Student: An asparagine in a target loop hydrogen-bonds to the backbone of this nanobody's CDR3, beside a helical face with both greasy and acidic patches. The target is a DUF732 domain-containing protein from Mycobacterium simiae.

Target sequence: MRTLALLGIAALTTISGPLAHADPDGTGDSAFLATVRGAGIAFTDPDQAIASAKTVCELIGAGKPGPELVGDLIRNNPRLTTDQATRFVGISAKYYCPQQLTDTQASAR

Starting nanobody: EVQLVESGGGLVQAGDSLRLSCTASGRTSRILSVAWFRQAPGKEREFVSVINLIIRKTDYADSVRGRFSISADSAKNTVYLQMNSLKPEDTAVYYCAVNSKIIFGSRYSEDAYDHWGQGTQVTVSS

In silico complex, binder last:
Amino acid sequence: MRTLALLGIAALTTISGPLAHADPDGTGDSAFLATVRGAGIAFTDPDQAIASAKTVCELIGAGKPGPELVGDLIRNNPRLTTDQATRFVGISAKYYCPQQLTDTQASAR
Amino acid sequence: EVQLVESGGGLVQAGDSLRLSCTASGRTSRILSVAWFRQAPGKEREFVSVINLIIRKTDYADSVRGRFSISADSAKNTVYLQMNSLKPEDTAVYYCAVNSKIIFGSRYSEDAYDHWGQGTQVTVSS
């Protein structure tokens, strides 16, 4: 029981905010959520929005055609317009498709 | 279409544990999240617990938090609800429900779920 050095966490919050980490690393759930909100897409549950985006990316990888996916989104979410659904698919792919999921150092991968 | 089969319900005494299972079978269907709801006699069906299979997060109604635990075994296409320290107030028909569509609504609302099991009775005697 020696995690005695807990006091060493006096390192402070001077770190750049989440923006620095949620930045272009492509790891940013926060950046994803902000982009979705900026596209006029309403959601009340951030975790559900993230899960939906990852699901979109899985469906794209499984070969689901973009127009079909947009149609499914509109059918299941009557308040979405075609433009909003199209943008959600594009945003989801940008943030969560496999090449975007090779986080941080992985842009070269 | 997804087919849902609940099991593990029964009659137990207060303080006992039960484990409910919800197994998805039938047509291959992408399941995004699984929830348990319950309906006691004369009451509206209420949310109990949810697991989001994409982001691996769980949540619980306040009345069961700390006593119930939801988990998934993807190899068996099965979600479990472990119910510990059961109380007579937990007596209800328990339903599993799945969300297989991309829905922006609340995961705590019945409207988020497009397939439902038949329900399994849990009776907790004092």

Tutor: That is the target's N77, numbering each chain sequentially rather than by an antibody scheme. Every structure and binding outcome here is a computational prediction, not a measurement.

Student: The binder's I55, in CDR2, rests against the target's D47 and A51. Does I to Y at position 55 make it less effective than the baseline, our best design so far?

Tutor: Yes, less effective in the prediction, with no reliable pose. The ring may be too bulky against this helix.

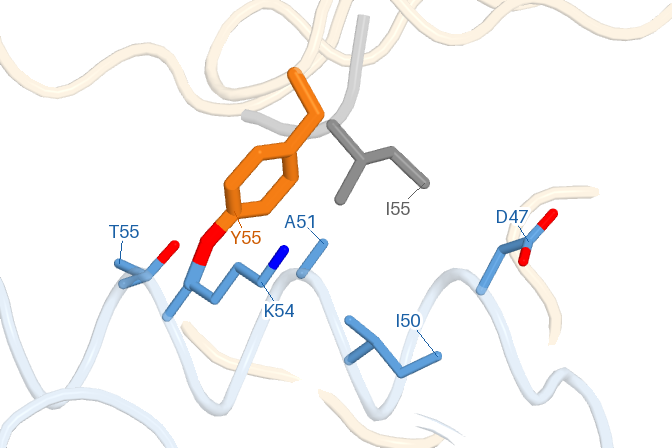
I to Y at binder position 55, near D47 and A51, with the old side chain gray, the new one orange and target residues blue. Here and below, any dashes link polar atoms that lie close in one sampled model; the discussion ignores those that don't recur across predictions.

Student: K57, also in CDR2, lies against the target's D47 and forms a salt bridge with it. Can K to I at position 57 out-bind the baseline?

Tutor: No, it is predicted to fall short, and its placement is uncertain. Isoleucine cannot pair with a carboxylate, which probably explains the loss.

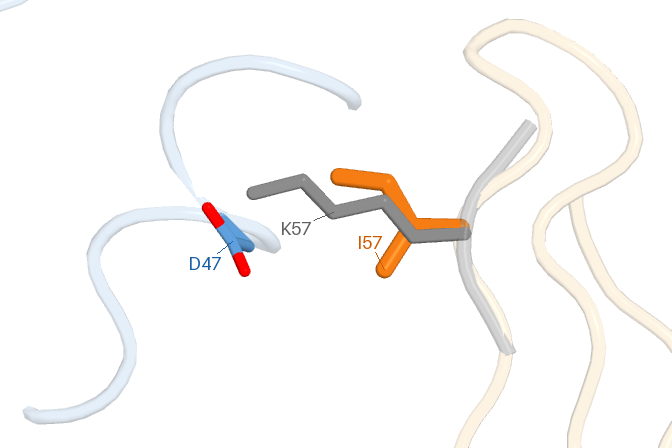
K to I at position 57, overlaid on the earlier pose beside the target's D47.

Student: Back at the isoleucine touching the target's D47 and A51, characterise I to W at position 55.

Tutor: Badly impaired binding is predicted, without a dependable pose. The still larger indole plausibly crowds the helix further.

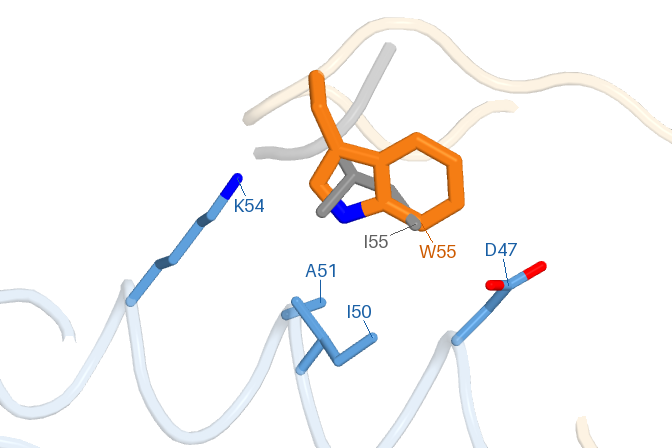
I to W at position 55, overlaid on the earlier pose near the target's D47 and A51.

Student: In CDR3, I102 contacts the target's S52, T55, V56 and L73, and its backbone bonds to N77. Should I expect I to S at position 102 to change binding?

Tutor: Yes, for the worse, and the model cannot place it firmly. Small, polar serine probably leaves this largely greasy patch uncovered.

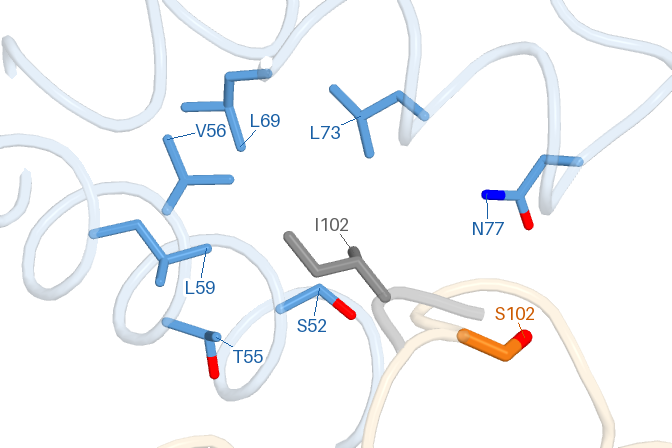
I to S at position 102, overlaid on the earlier pose near the target's T55, V56 and L73.

Student: At that same patch, rate I to P at position 102: helps, hurts or neutral?

Tutor: It hurts predicted binding, and no clear pose emerges. Proline reaches less far and may distort the backbone that meets the target's N77.

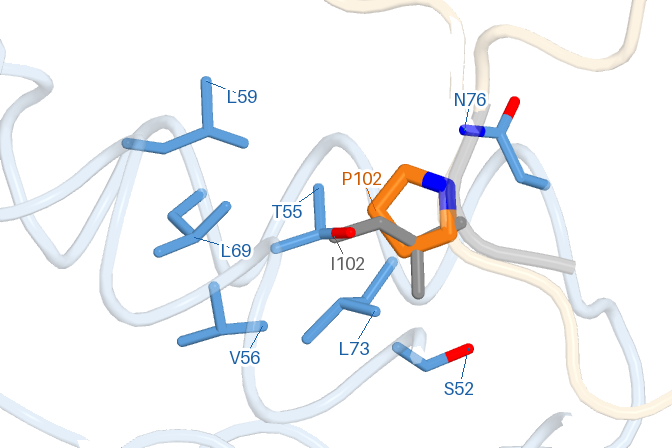
P replacing I at position 102, overlaid on the earlier pose by the target's S52, V56 and L73.

Student: Which way does affinity move with I to S at position 55, over the target's D47 and A51?

Tutor: Downward, as computed, with the pose unresolved. Avoiding bulk seems insufficient, since serine gives up isoleucine's nonpolar surface.

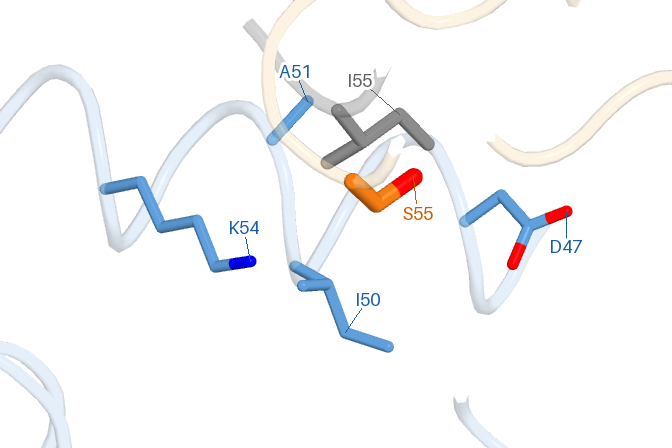
I to S at position 55, with the target's D47, I50 and A51.

Student: K101 in CDR3 leans on the target's N76. Does K to P at position 101 make the binder less effective?

Tutor: Yes, far less in the model, which finds no trustworthy pose. Proline may bend the neighbouring CDR3 stretch out of shape, though losing lysine's contact could also matter.

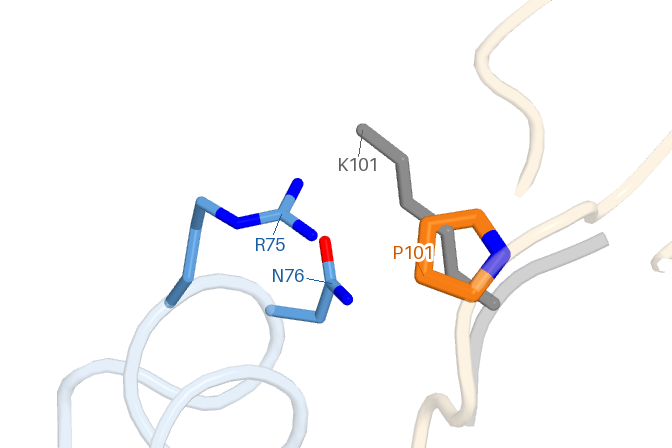
K to P at position 101, near the target's R75 and N76.

Student: R30 in CDR1 forms a salt bridge with the target's E58 and touches L59. Can R to H at position 30 beat the baseline?

Tutor: No, it roughly ties in the prediction. Histidine keeps the L59 contact without the salt bridge, suggesting that charge pair adds little. The baseline keeps arginine.

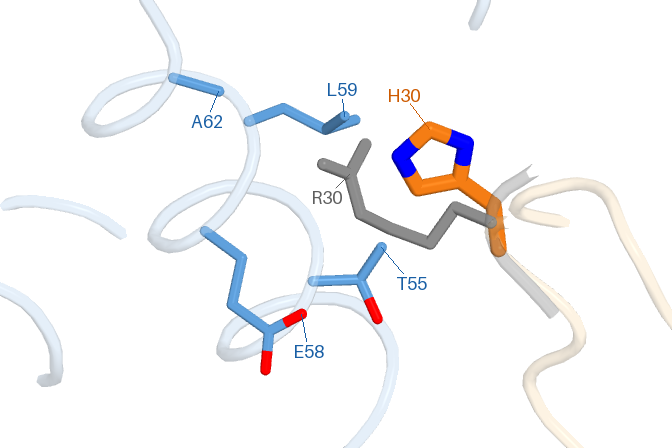
R to H at position 30, beside the target's E58 and L59.

Student: N99 in CDR3 only grazes the target's Q48. Characterise N to D at position 99.

Tutor: Impaired binding is predicted, with no settled pose. So slight a contact hardly explains it, though a negative charge may be unwelcome near the target's D45 and D47.

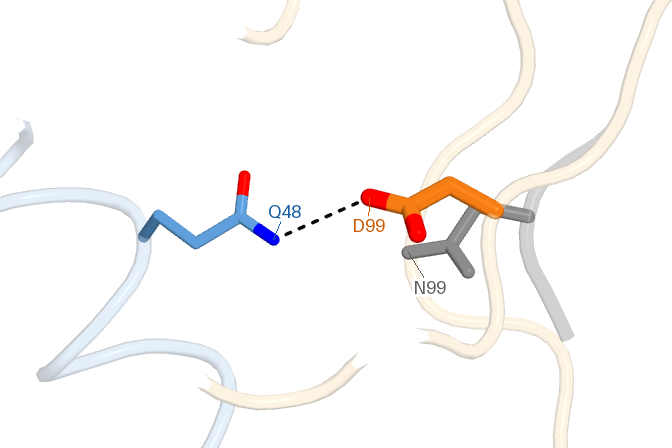
N to D at position 99, near the target's Q48.

Student: Should I expect I to P at position 55, again facing the target's D47 and A51, to leave binding intact?

Tutor: Expect a change for the worse, with the placement in doubt. Proline is nonpolar, but probably too short or too constraining for CDR2.

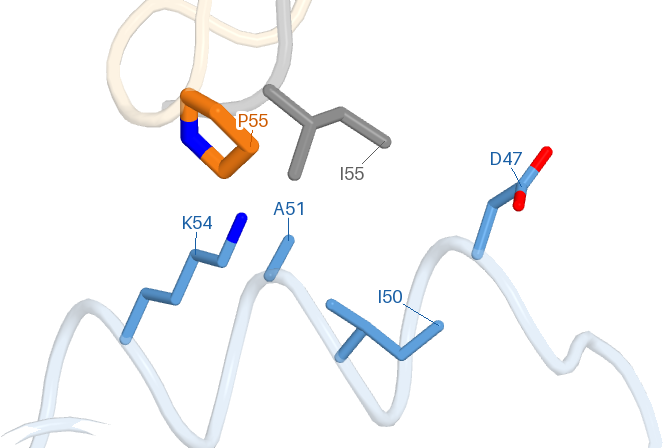
I to P at position 55, by the target's D47 and A51.

Student: L32 in CDR1 sits against the target's T55. Rate L to Q at position 32.

Tutor: Neutral, by prediction. Glutamine just brushes the target's Q48, A51, S52 and T55, so close nonpolar packing seems optional here. Leucine stays.

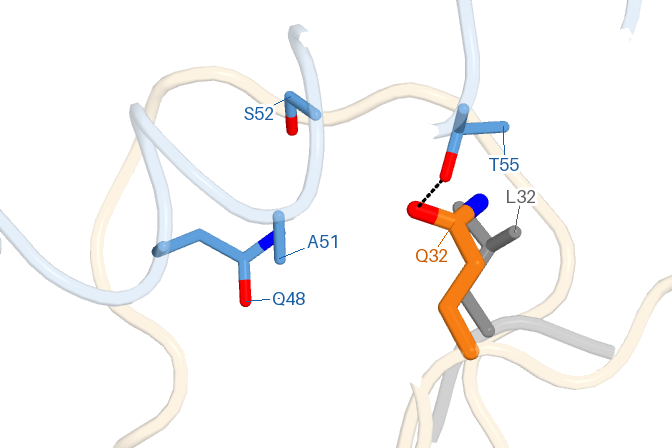
L to Q at position 32, facing the target's Q48, A51, S52 and T55.

Student: F104 in CDR3 nestles against the target's I41, N77, L80 and F88, with a backbone hydrogen bond to N77. Where does affinity go with F to L at position 104?

Tutor: Sharply upward in the prediction, and this becomes the baseline. Leucine trades the target's I41 for A49 and keeps the other contacts, including the backbone bond. A smaller, branched side chain probably fits this hydrophobic pocket better than a flat ring.

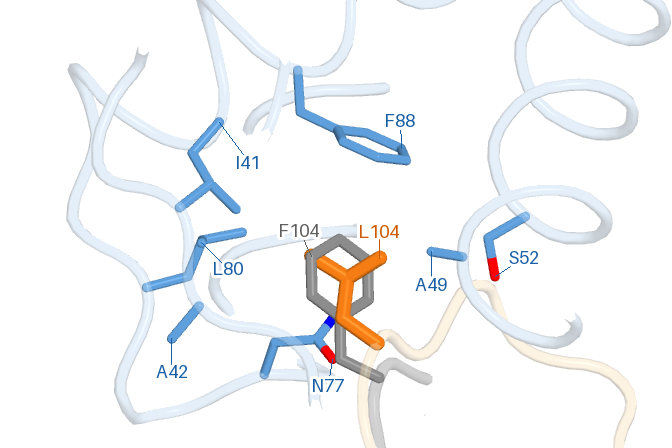
F to L at position 104, among the target's I41, A49, N77, L80 and F88.

Student: The binder's I54, in CDR2, touches the target's A51 and K54. Does I to K at position 54 weaken binding?

Tutor: No, it is modelled as about equally effective. The lysine keeps A51 and forms a salt bridge with the target's E58. However, binder R30 loses its own bridge to E58, and binder I103 loses a backbone bond to the target's Q48. Gains and losses may cancel, and the mutation is not kept.

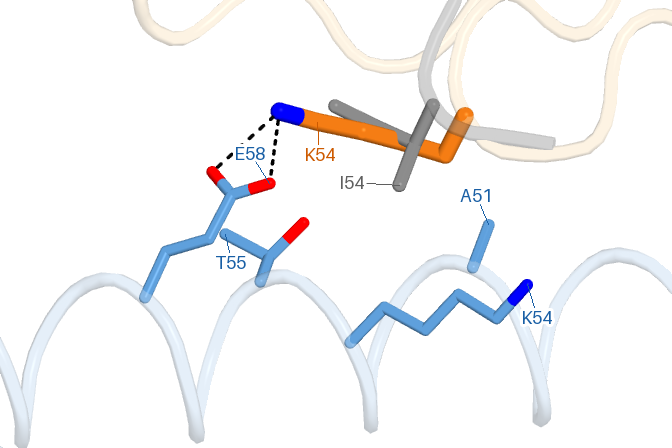
I to K at binder position 54, near the target's A51, K54 and E58.

Student: Can I to T at position 54, replacing that same isoleucine, out-bind the baseline?

Tutor: No, another predicted tie, so isoleucine remains. Threonine holds the target's A51 but not its K54, a contact that appears dispensable.

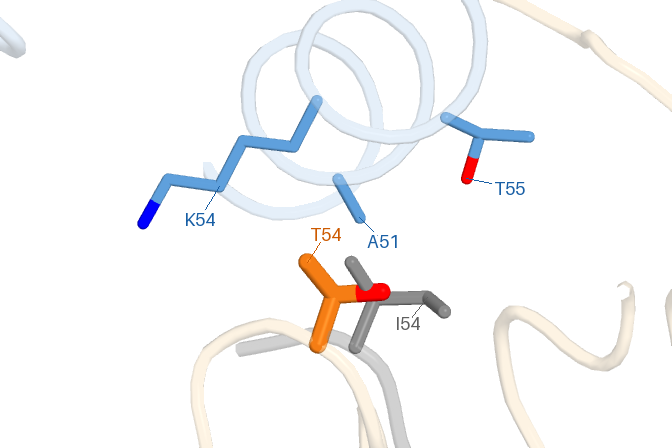
I to T at binder position 54, with the target's A51, K54 and T55.

Student: R107 in CDR3 lies against the target's D45 and D47, forming salt bridges with both and a backbone hydrogen bond to D45. Characterise R to H at position 107.

Tutor: Severely impaired binding is predicted. Histidine still touches D45 and hydrogen-bonds to it and Q48, but the salt bridges and backbone bond disappear. The short, rigid ring may hold the loop in a poorer position.

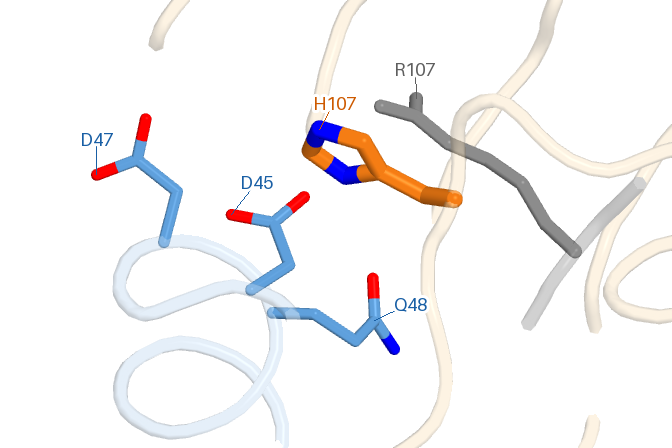
R to H at position 107, beside the target's D45, D47 and Q48.

Student: Should I expect R to Q at position 107, facing those same aspartates, to change binding?

Tutor: Yes, for the better in the model, giving a new baseline that also carries L104. Glutamine lies against the target's D45, hydrogen-bonds to it and preserves the backbone bond. Both replacements lose the salt bridges, so the fit around D45 probably matters more than charge.

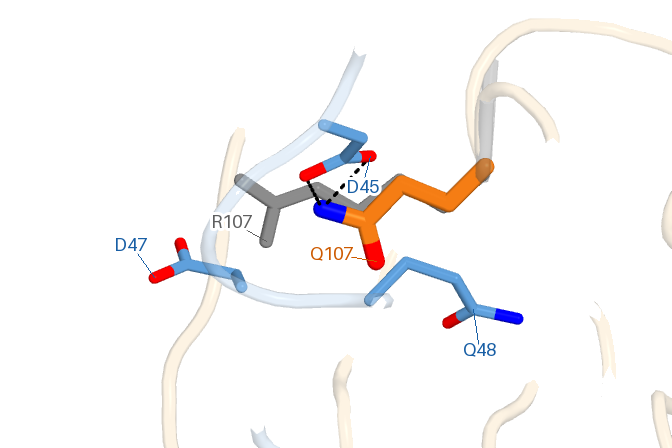
R to Q at position 107, beside the target's D45, D47 and Q48.

Student: In this baseline, I55 contacts the target's I50 as well as D47 and A51. Rate I to F at position 55.

Tutor: It hurts predicted binding greatly, leaving no credible pose. Like tyrosine and tryptophan, phenylalanine suggests that rings fit poorly here.

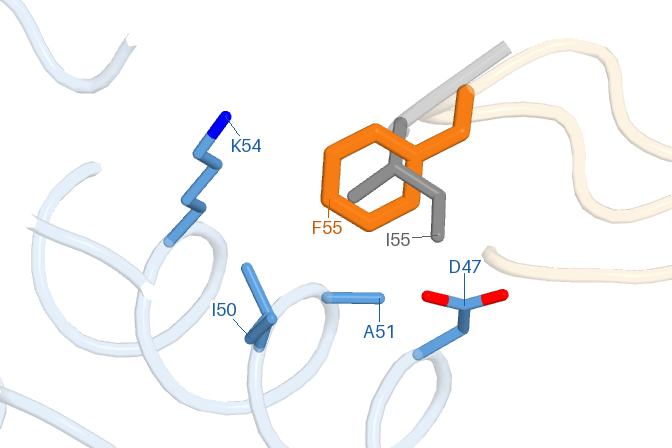
I to F at position 55, near the target's D47, I50 and A51.

Student: I102 still covers the target's S52, T55, V56 and L73 and bonds to N77. Which way does affinity move with I to M at position 102?

Tutor: It stays about level in the prediction. Methionine retains those contacts and reaches the target's L59. Binder L104 also gains a backbone bond with the target's T44, and binder Q107 touches Q48. A sizeable nonpolar chain seems sufficient, and the additions bring no clear benefit, so isoleucine stays.

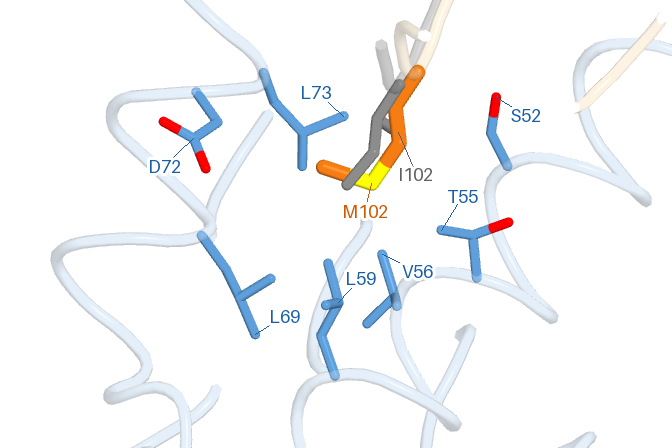
I to M at position 102, among the target's T55, V56, L59 and L73.

Student: Y108 in CDR3 scarcely reaches the target's D45. Does Y to P at position 108 make the binder less effective?

Tutor: Yes, far less, as computed. Proline makes no consistent target contact, and binder Q107 loses its backbone bond to D45. Binder I55 also loses the target's I50, and L104 loses A49. Tyrosine may support the loop's shape, or proline may distort it.

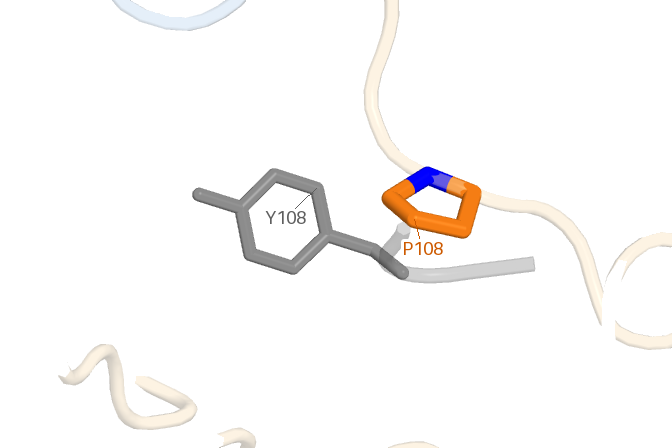
Y to P at position 108, with the earlier binder overlaid on the new pose and no target residue near enough to draw.

Student: Which design comes out best?

Tutor: The one with F to L at position 104 and R to Q at position 107. It has a confidently modelled interface and is predicted to bind far better than the start.

Its sequence: EVQLVESGGGLVQAGDSLRLSCTASGRTSRILSVAWFRQAPGKEREFVSVINLIIRKTDYADSVRGRFSISADSAKNTVYLQMNSLKPEDTAVYYCAVNSKIILGSQYSEDAYDHWGQGTQVTVSS

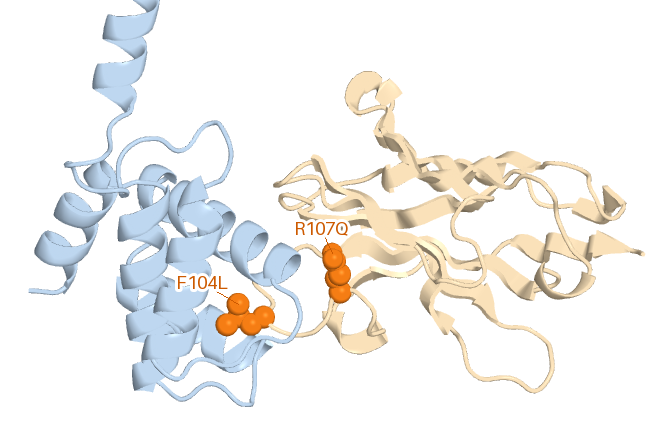
The final complex, with the target pale blue, the binder pale orange and the changed side chains as orange spheres.

Student: So what does this target want from a binder?

Tutor: The predictions favor nonpolar, non-aromatic side chains at the core. That means leucine at binder position 104 for the pocket of A49, L80 and F88, and isoleucine or methionine at 102 over T55, V56 and L73, with both backbones bonding to the target's N77. At 55, isoleucine against the target's D47, I50 and A51 beats every replacement tried.

Around the acidic patch, they favor lysine at binder position 57 for D47 and glutamine at 107 for D45. Binder positions 30, 32 and 54 tolerate the polar replacements tried. They disfavor aromatics at 55, serine at 55 or 102, isoleucine at 57, aspartate at 99, histidine at 107, and proline at 55, 101, 102 or 108.